Minibinder mutations against a DUF3617 protein from Henriciella

A binder at this site had to cover a stretch of beta strands rich in methionine and other nonpolar side chains, while also accommodating the polar and acidic residues around it. The target was a DUF3617 domain-containing protein from Henriciella, possibly a single domain of it, and the binder was a 63-residue miniprotein with two helices. All structures and binding changes described here came from computational prediction, and none was measured.

Target sequence: MRLKTLAAATALTLFLGGTAAAQGLSVQPGEWRTESRMTGTMQAQGMSMNLPGQTHSSTQCISEEDATFSPDQLAEDGCTTSNVQSTDDSISFDLTCTQQGATINGSMKVSASDGGKTVDGTMNLNGSVPGGGKLDMKGDFSGSHVGACSS

Starting binder sequence: GKKKKKKKLEKLMEKYQEPKEEFEEFIREQFPGNPELGEVFELLLNLFYRIFVGISFFLDDDN

Folding the sequences together gives this model.
């Protein structure tokens, strides 16, 4: 008649064991190709306007030492990350910056797939200033591992 | 440490200089009489590119 204690011990171990590598997103090192799309709106002085839409592509080499992203890399110069949630193949977090009376709030989600050879992500950035100015930015990006780095 | 990562980030930001300058020019054209608003919008834009570049390059490589 003492069944309940065994389940409690097992559940505790399971919850702690899963977090050892959970604070970042890992990808396969090598040469990567990325594409992004960026849009936004600005509001000031009773006017609202759209930023021109933009796409951009880039390639880069990711070293083995650089193959794990952590939101802490972005937390500097008046910025703080929070609400970090991660799995083996995804990470999401919020970003808050305060500078010169301005407040910036952002959120990001990044997922890796194909064994760490593909990433997809979105970001939203909302800024406001004293006097009522606002900037809302949205970005989408994707990336693919394309091979070994060329020197 | 922190200085080397900052230098690496700055070098990688050069790949995004052209698209970033296009947005900066657009922003300045909207607020010619209010540079304080322009500066804040450029701050947000710089932060956006820092986030994107930081993710895309997973910065921690040293020479």
């Amino acid at each position: 008649m003492r069944l309940k204690t065994l389940a409690a011990a097992t559940a505790l171990t399971l919850f702690l064991g899963g977090t050892a590598a959970a604070q970042g997103l890992s990808v396969q090192p090598g040469e990567w190709r990325t594409e992004s799309r960026m849009t936004g709106t600005m509001q000031a002085q009773g006017m609202s306007m759209n930023l021109p839409g933009q796409t951009h592509s880039s390639t880069q080499c990711i070293s083995e030492e650089d193959a794990t992203f952590s939101p802490d890399q972005l937390a500097e110069d008046g910025c703080t990350t929070s609400n970090v949630q991660s799995t083996d193949d995804s990470i999401s977090f919020d970003l808050t910056c305060t500078q010169q009376g301005a407040t910036i709030n952002g959120s990001m989600k990044v997922s890796a797939s194909d064994g760490g050879k593909t990433v997809d992500g979105t970001m939203n950035l909302n800024g406001s200033v004293p006097g009522g100015g606002k900037l809302d930015m949205k970005g989408d990006f994707s990336g693919s591992h394309v091979g070994a780095c060329s020197s | 440490g922190k200085k080397k990562k900052k230098k690496k980030l700055e070098k990688l930001m050069e790949k995004y200089q052209e698209p970033k300058e296009e947005f900066e020019e657009f922003i300045r054209e909207q607020f010619p009489g209010n540079p304080e608003l322009g500066e804040v919008f450029e701050l947000l834009l710089n932060l956006f590119y820092r986030i994107f570049v930081g993710i895309s390059f997973f910065l921690d490589d040293d020479n």

The starting design served as the current lead for trial 1, which changed phenylalanine 58 to tyrosine. The predicted effect on binding was detrimental. Phe58, in the loop after the second helix, had rested against target Val27, Ile62, Ala67 and Phe69. The variant could not be docked reliably, but a hydroxyl may be costly among such nonpolar neighbors.

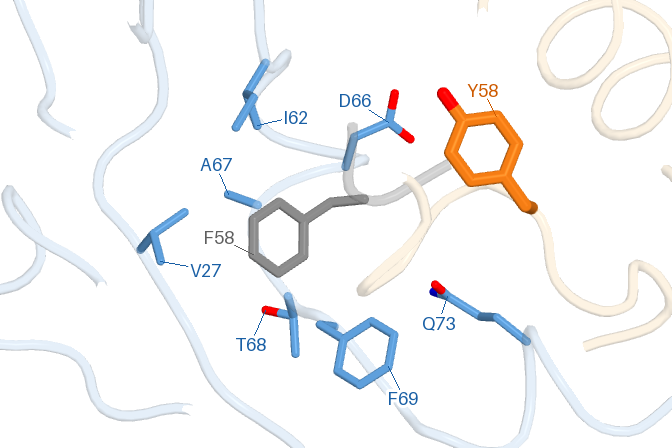
Phenylalanine 58 to tyrosine, overlaid on the earlier pose near target Val27, Ile62 and Phe69, with the old side chain gray, the new one orange and target residues blue. These views use one predicted model apiece and draw its polar contacts as dashes; a bond that most other predictions lack is treated as absent in the text.

Trial 2 combined isoleucine 51 to arginine with aspartate 60 to glutamate. Afterward, the binder was predicted to hold the target more loosely than the current lead did. Ile51, in the second helix, had touched target Leu95, while the loop residue Asp60 only grazed target Asp66. No dependable pose emerged, and the loss could not be assigned to either mutation.

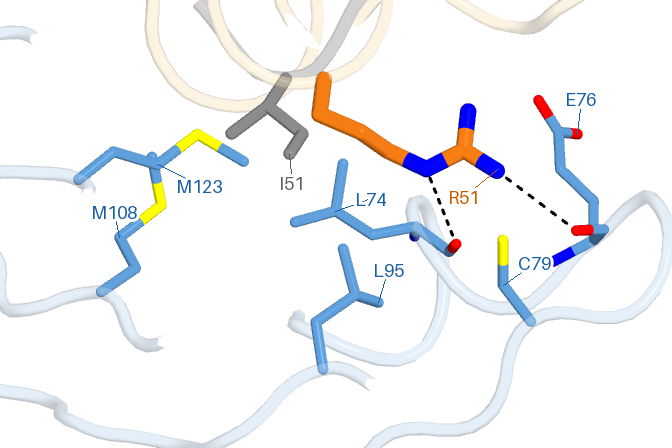
Isoleucine 51 to arginine, with target Leu74, Glu76 and Leu95.

Trial 3 tested proline 19 to isoleucine together with arginine 50 to tyrosine, and modelled binding worsened. In the first helix, the backbone of Pro19 had hydrogen bonded to target Gln54. In the second, Arg50 had formed a salt bridge with target Glu76. Tyrosine cannot supply that charge, but the variant's placement was uncertain and replacing the proline may also have mattered.

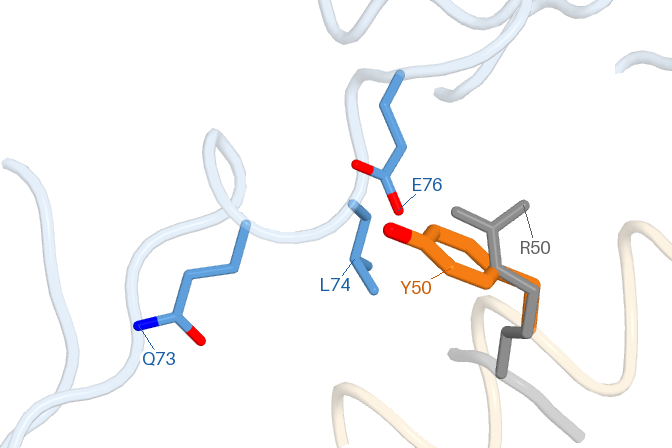
Arginine 50 to tyrosine, overlaid on the earlier pose near target Gln73, Leu74 and Glu76.

Trial 4 changed phenylalanine 23 to glutamine and isoleucine 55 to phenylalanine. Predicted affinity went up, and this variant became the current lead. In the first helix, Gln23 stayed against target Leu51 and Gln54, gave up target Met137 and added a hydrogen bond to the backbone of target Pro52. In the second helix, Ile55 had reached target Met108 and Phe141. The larger Phe55 kept both and extended to target Phe69, Phe93, Lys109, Val110 and Met123, apparently filling spare room in a hydrophobic pocket. Either mutation, or both, could have produced the gain.

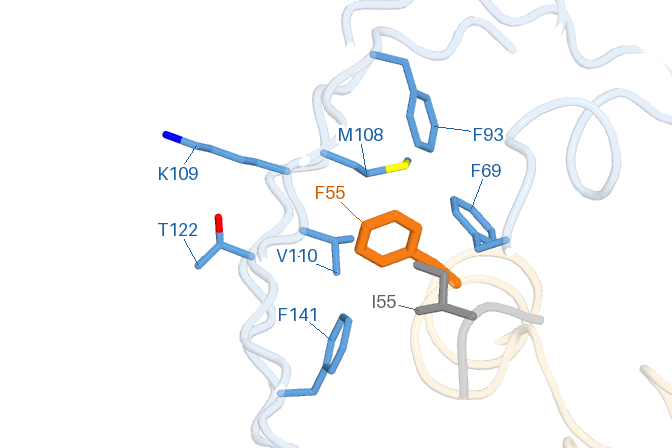
Isoleucine 55 to phenylalanine, among target Phe69, Phe93, Met108 and Phe141.

Trial 5 paired phenylalanine 31 to leucine with phenylalanine 41 to arginine. The computed effect on binding was severely detrimental. Phe31, in the loop between the helices, had covered target Met42, Ala44 and Met49. Phe41, in the second helix, had shared target Met42 and Ala44 and also met Gly133, Lys134 and Leu135. Shrinking one ring and replacing the other with a charge plausibly disrupted this cluster, though there was no trustworthy pose to inspect.

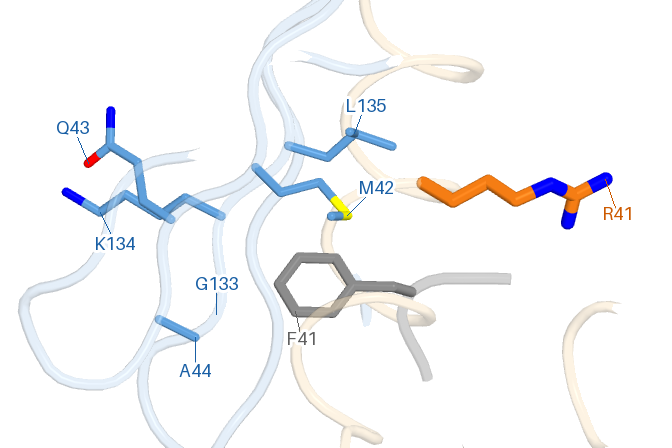
Phenylalanine 41 to arginine, overlaid on the earlier pose near target Met42, Ala44 and Leu135.

Trial 6 changed isoleucine 51 to arginine alone. The binder was then predicted to hold the target far more tightly than the current lead did, and the mutation was carried forward. Ile51 had lain against target Leu95, Ile104 and Leu125. Arg51 packed against target Leu95 and Met123 and hydrogen bonded to the backbone of target Leu74 and Glu76. Arginine probably suited this boundary because its stem can cover nonpolar surface while its tip reaches backbone oxygens. The contrast with trial 2 could reflect the absence of Glu60, the presence of Gln23 and Phe55, or both.

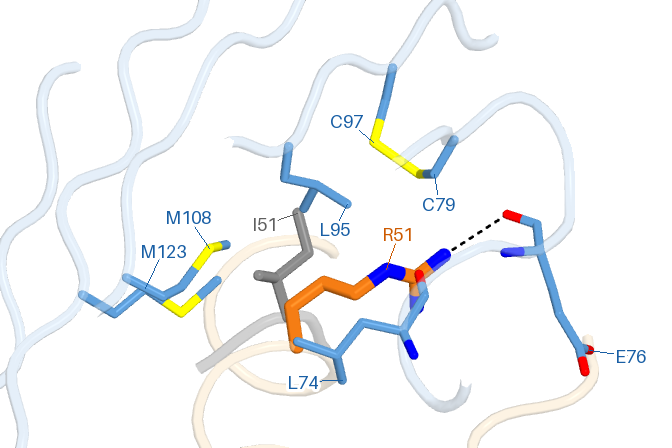
Isoleucine 51 to arginine, with target Leu74, Glu76, Leu95 and Met123.

Trial 7 returned to phenylalanine 58 to tyrosine, now on the updated lead, and modelled binding worsened sharply. Phe58 had been in contact with target Val27 and Phe69, whereas the tyrosine variant again lacked a credible pose. Seeing this in both backgrounds suggested that the spot tolerated an added hydroxyl poorly.

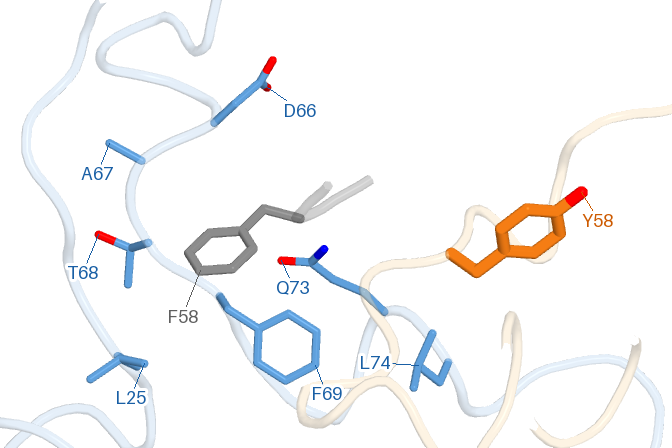
Phenylalanine 58 to tyrosine, overlaid on the earlier pose near target Leu25, Ala67 and Phe69.

Trial 8 changed glutamate 24 to isoleucine and phenylalanine 41 to leucine. Predicted affinity fell steeply. Position 24, in the first helix, made no lasting contact with the target in either form. Leu41 kept only target Leu135, losing the ring's contacts with target Met42, Ala44, Gly133 and Lys134. Farther away, binder Lys15 lost its backbone hydrogen bond to target His56. The smaller side chain at 41 was the likelier cause, although it was not tested alone.

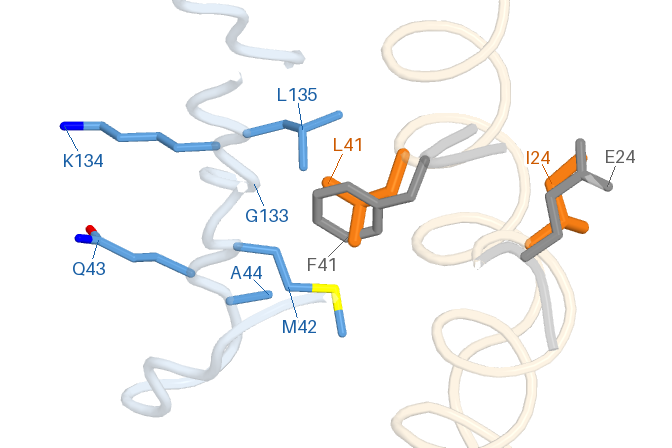
Phenylalanine 41 to leucine in the variant also carrying glutamate 24 to isoleucine, with target Met42, Ala44 and Leu135.

In trial 9, the predicted effect of phenylalanine 48 to leucine was detrimental. From the middle of the second helix, Phe48 had spanned target Met38, Met123, Leu125, Met137, Lys138 and Gly139. Leu48 retained target Leu125 and Met137 but otherwise shifted toward Ile104, Asn126 and Leu135. Hydrophobicity alone seemed insufficient here, as the broad ring had reached strand surface that leucine did not.

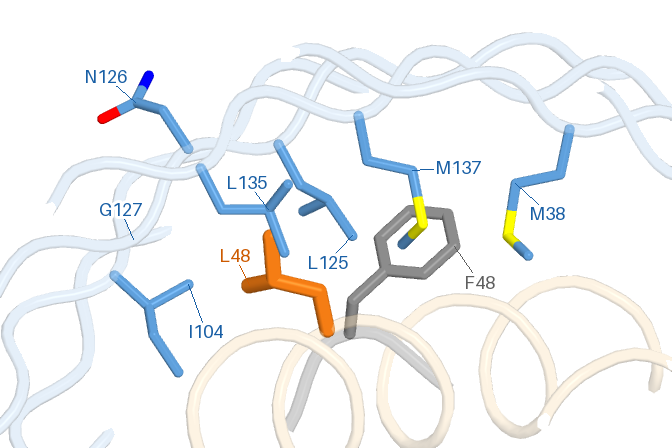
Phenylalanine 48 to leucine, with target Met38, Ile104, Leu125 and Met137.

After serine 56 to leucine in trial 10, the binder was predicted to hold the target about as tightly as the current lead did, and the mutation was not kept. Near the end of the second helix, Leu56 preserved the serine's contact with target Phe141 and added target Thr34. Binder Phe57, however, lost Thr34, so the extra bulk may simply have traded one contact for another.

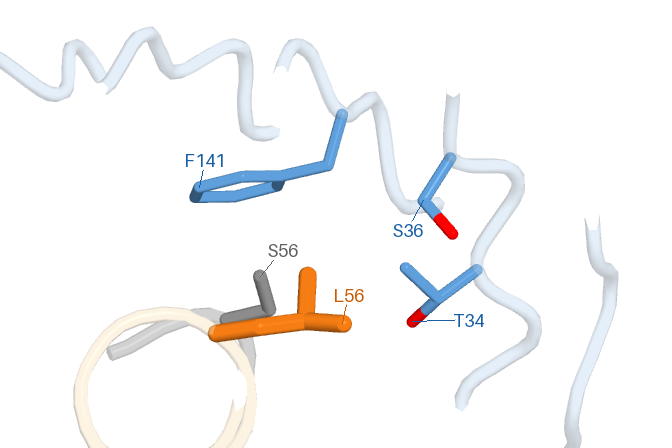
Serine 56 to leucine, beside target Thr34, Ser36 and Phe141.

Trial 11 combined phenylalanine 41 to leucine with phenylalanine 58 to tyrosine, and modelled binding worsened greatly. The mutations altered opposite ends of the interface, where Phe41 had met target Met42 and Leu135 and Phe58 had met target Val27 and Phe69. No reliable pose was found. The result agreed with the earlier trials at both positions without separating their contributions.

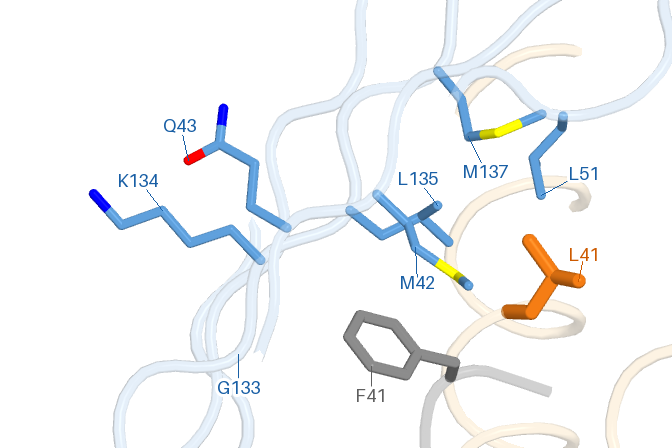
Phenylalanine 41 to leucine, overlaid on the earlier pose near target Met42, Lys134 and Leu135.

In trial 12, predicted affinity for the isoleucine 27 to leucine variant dropped sharply. Ile27, in the first helix, had sat against target Met42 and Leu51, and the variant could not be placed with confidence. These side chains differ in branching rather than size, so a close shape requirement was possible, but the contacts did not explain so large a loss.

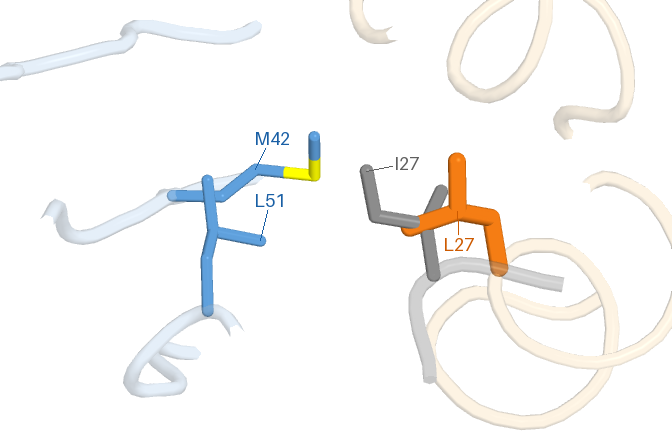
Isoleucine 27 to leucine, beside target Met42 and Leu51.

In trial 13, the computed effect of aspartate 62 to glycine was favorable, and the variant became the current lead. Asp62, in the C-terminal tail, had only brushed target Glu76, and Gly62 was similarly marginal against target Ala75 and Glu76. Removing a negative charge near the glutamate may have eased repulsion, or glycine may have let the tail settle differently. Binder Tyr16 and Pro19 also gained contacts with target Ser58 and His56, respectively.

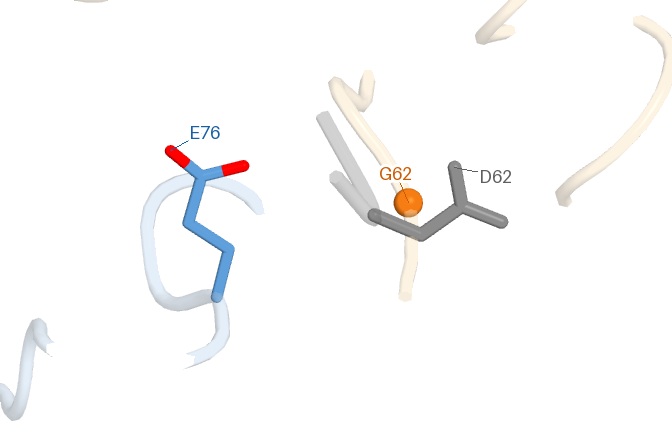
Aspartate 62 to glycine, near target Glu76.

After leucine 59 to isoleucine in trial 14, the binder was predicted to hold the target more loosely than the current lead did. This loop position stayed peripheral, exchanging a glancing contact with target Gln73 for others with Gln60 and Asp66. Neighboring binder Phe58 lost its backbone hydrogen bond to target Gln73, suggesting that branching closer to the backbone had disturbed the loop.

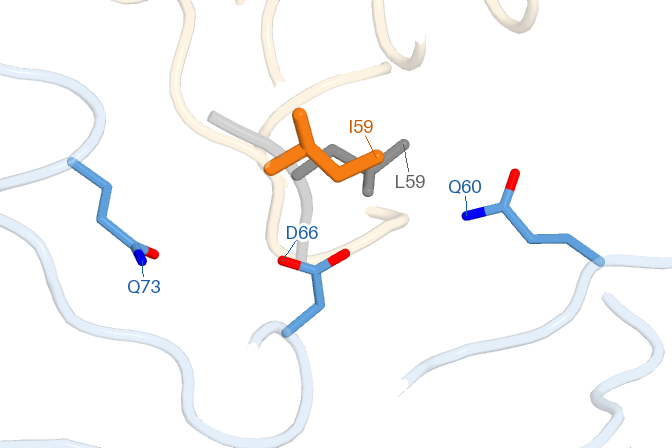
Leucine 59 to isoleucine, near target Gln60, Asp66 and Gln73.

Trial 15 tested phenylalanine 58 to aspartate, and modelled binding worsened drastically. Phe58 had nestled against target Val27, Ala67 and Phe69, with its backbone bonded to target Gln73. The variant had no convincing pose. Aspartate removed the ring and added a charge close to target Asp66, and together with the tyrosine results this pointed to a preference for a wholly nonpolar side chain.

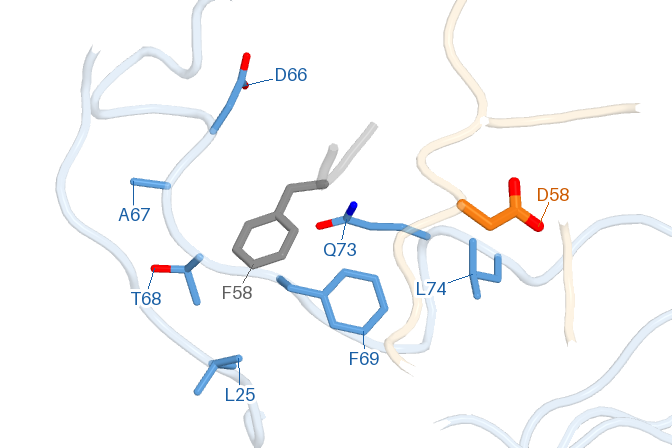
Phenylalanine 58 to aspartate, overlaid on the earlier pose near target Asp66, Ala67 and Phe69.

In trial 16, predicted affinity for the glutamine 30 to lysine variant stayed about the same, and the current lead was retained. At the end of the first helix, Gln30 had touched target Met42 and Met49, while Lys30 touched only Met49. Binder Phe26 picked up Met42, perhaps compensating, and the new charge found no salt bridge on the target.

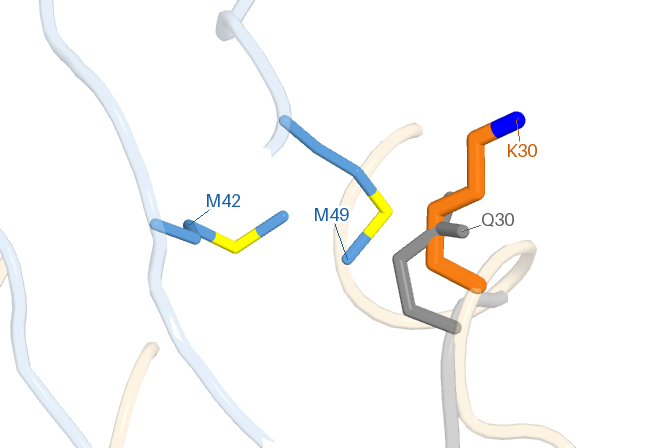
Glutamine 30 to lysine, beside target Met42 and Met49.

The best design was therefore the one from trial 13. It carried phenylalanine 23 to glutamine, isoleucine 51 to arginine, isoleucine 55 to phenylalanine and aspartate 62 to glycine. Its interface was modelled with confidence, and its predicted binding was far better than that of the starting design.

Final binder sequence: GKKKKKKKLEKLMEKYQEPKEEQEEFIREQFPGNPELGEVFELLLNLFYRRFVGFSFFLDDGN

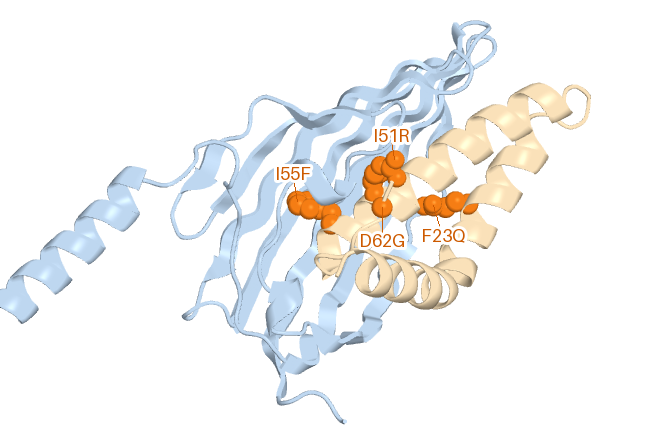
The final complex, with the target pale blue, the binder pale orange and side chains that differ from the start shown as orange spheres.

Overall, the predictions favored broad nonpolar side chains over the target's strands. Phenylalanine was preferred at binder position 48, over target Met38, Leu125 and Met137, and probably at 41, against target Met42 and Leu135. Position 58 favored phenylalanine beside target Val27 and Phe69, and position 27 favored isoleucine against target Met42 and Leu51. Phe55, in the pocket around target Phe93 and Met108, and Gln23, bonded to the target backbone, were supported as a pair.

At the acidic edge, the predictions favored arginine at binder position 51, which in the final model bonded to the backbone of target Leu74 and formed a salt bridge with target Glu76. They also favored glycine over aspartate at 62, while positions 30 and 56 tolerated the substitutions tried. The changes they argued against were leucine in place of the central aromatic rings, a hydroxyl or charge at 58, and even a simple change of branching at 27 or 59.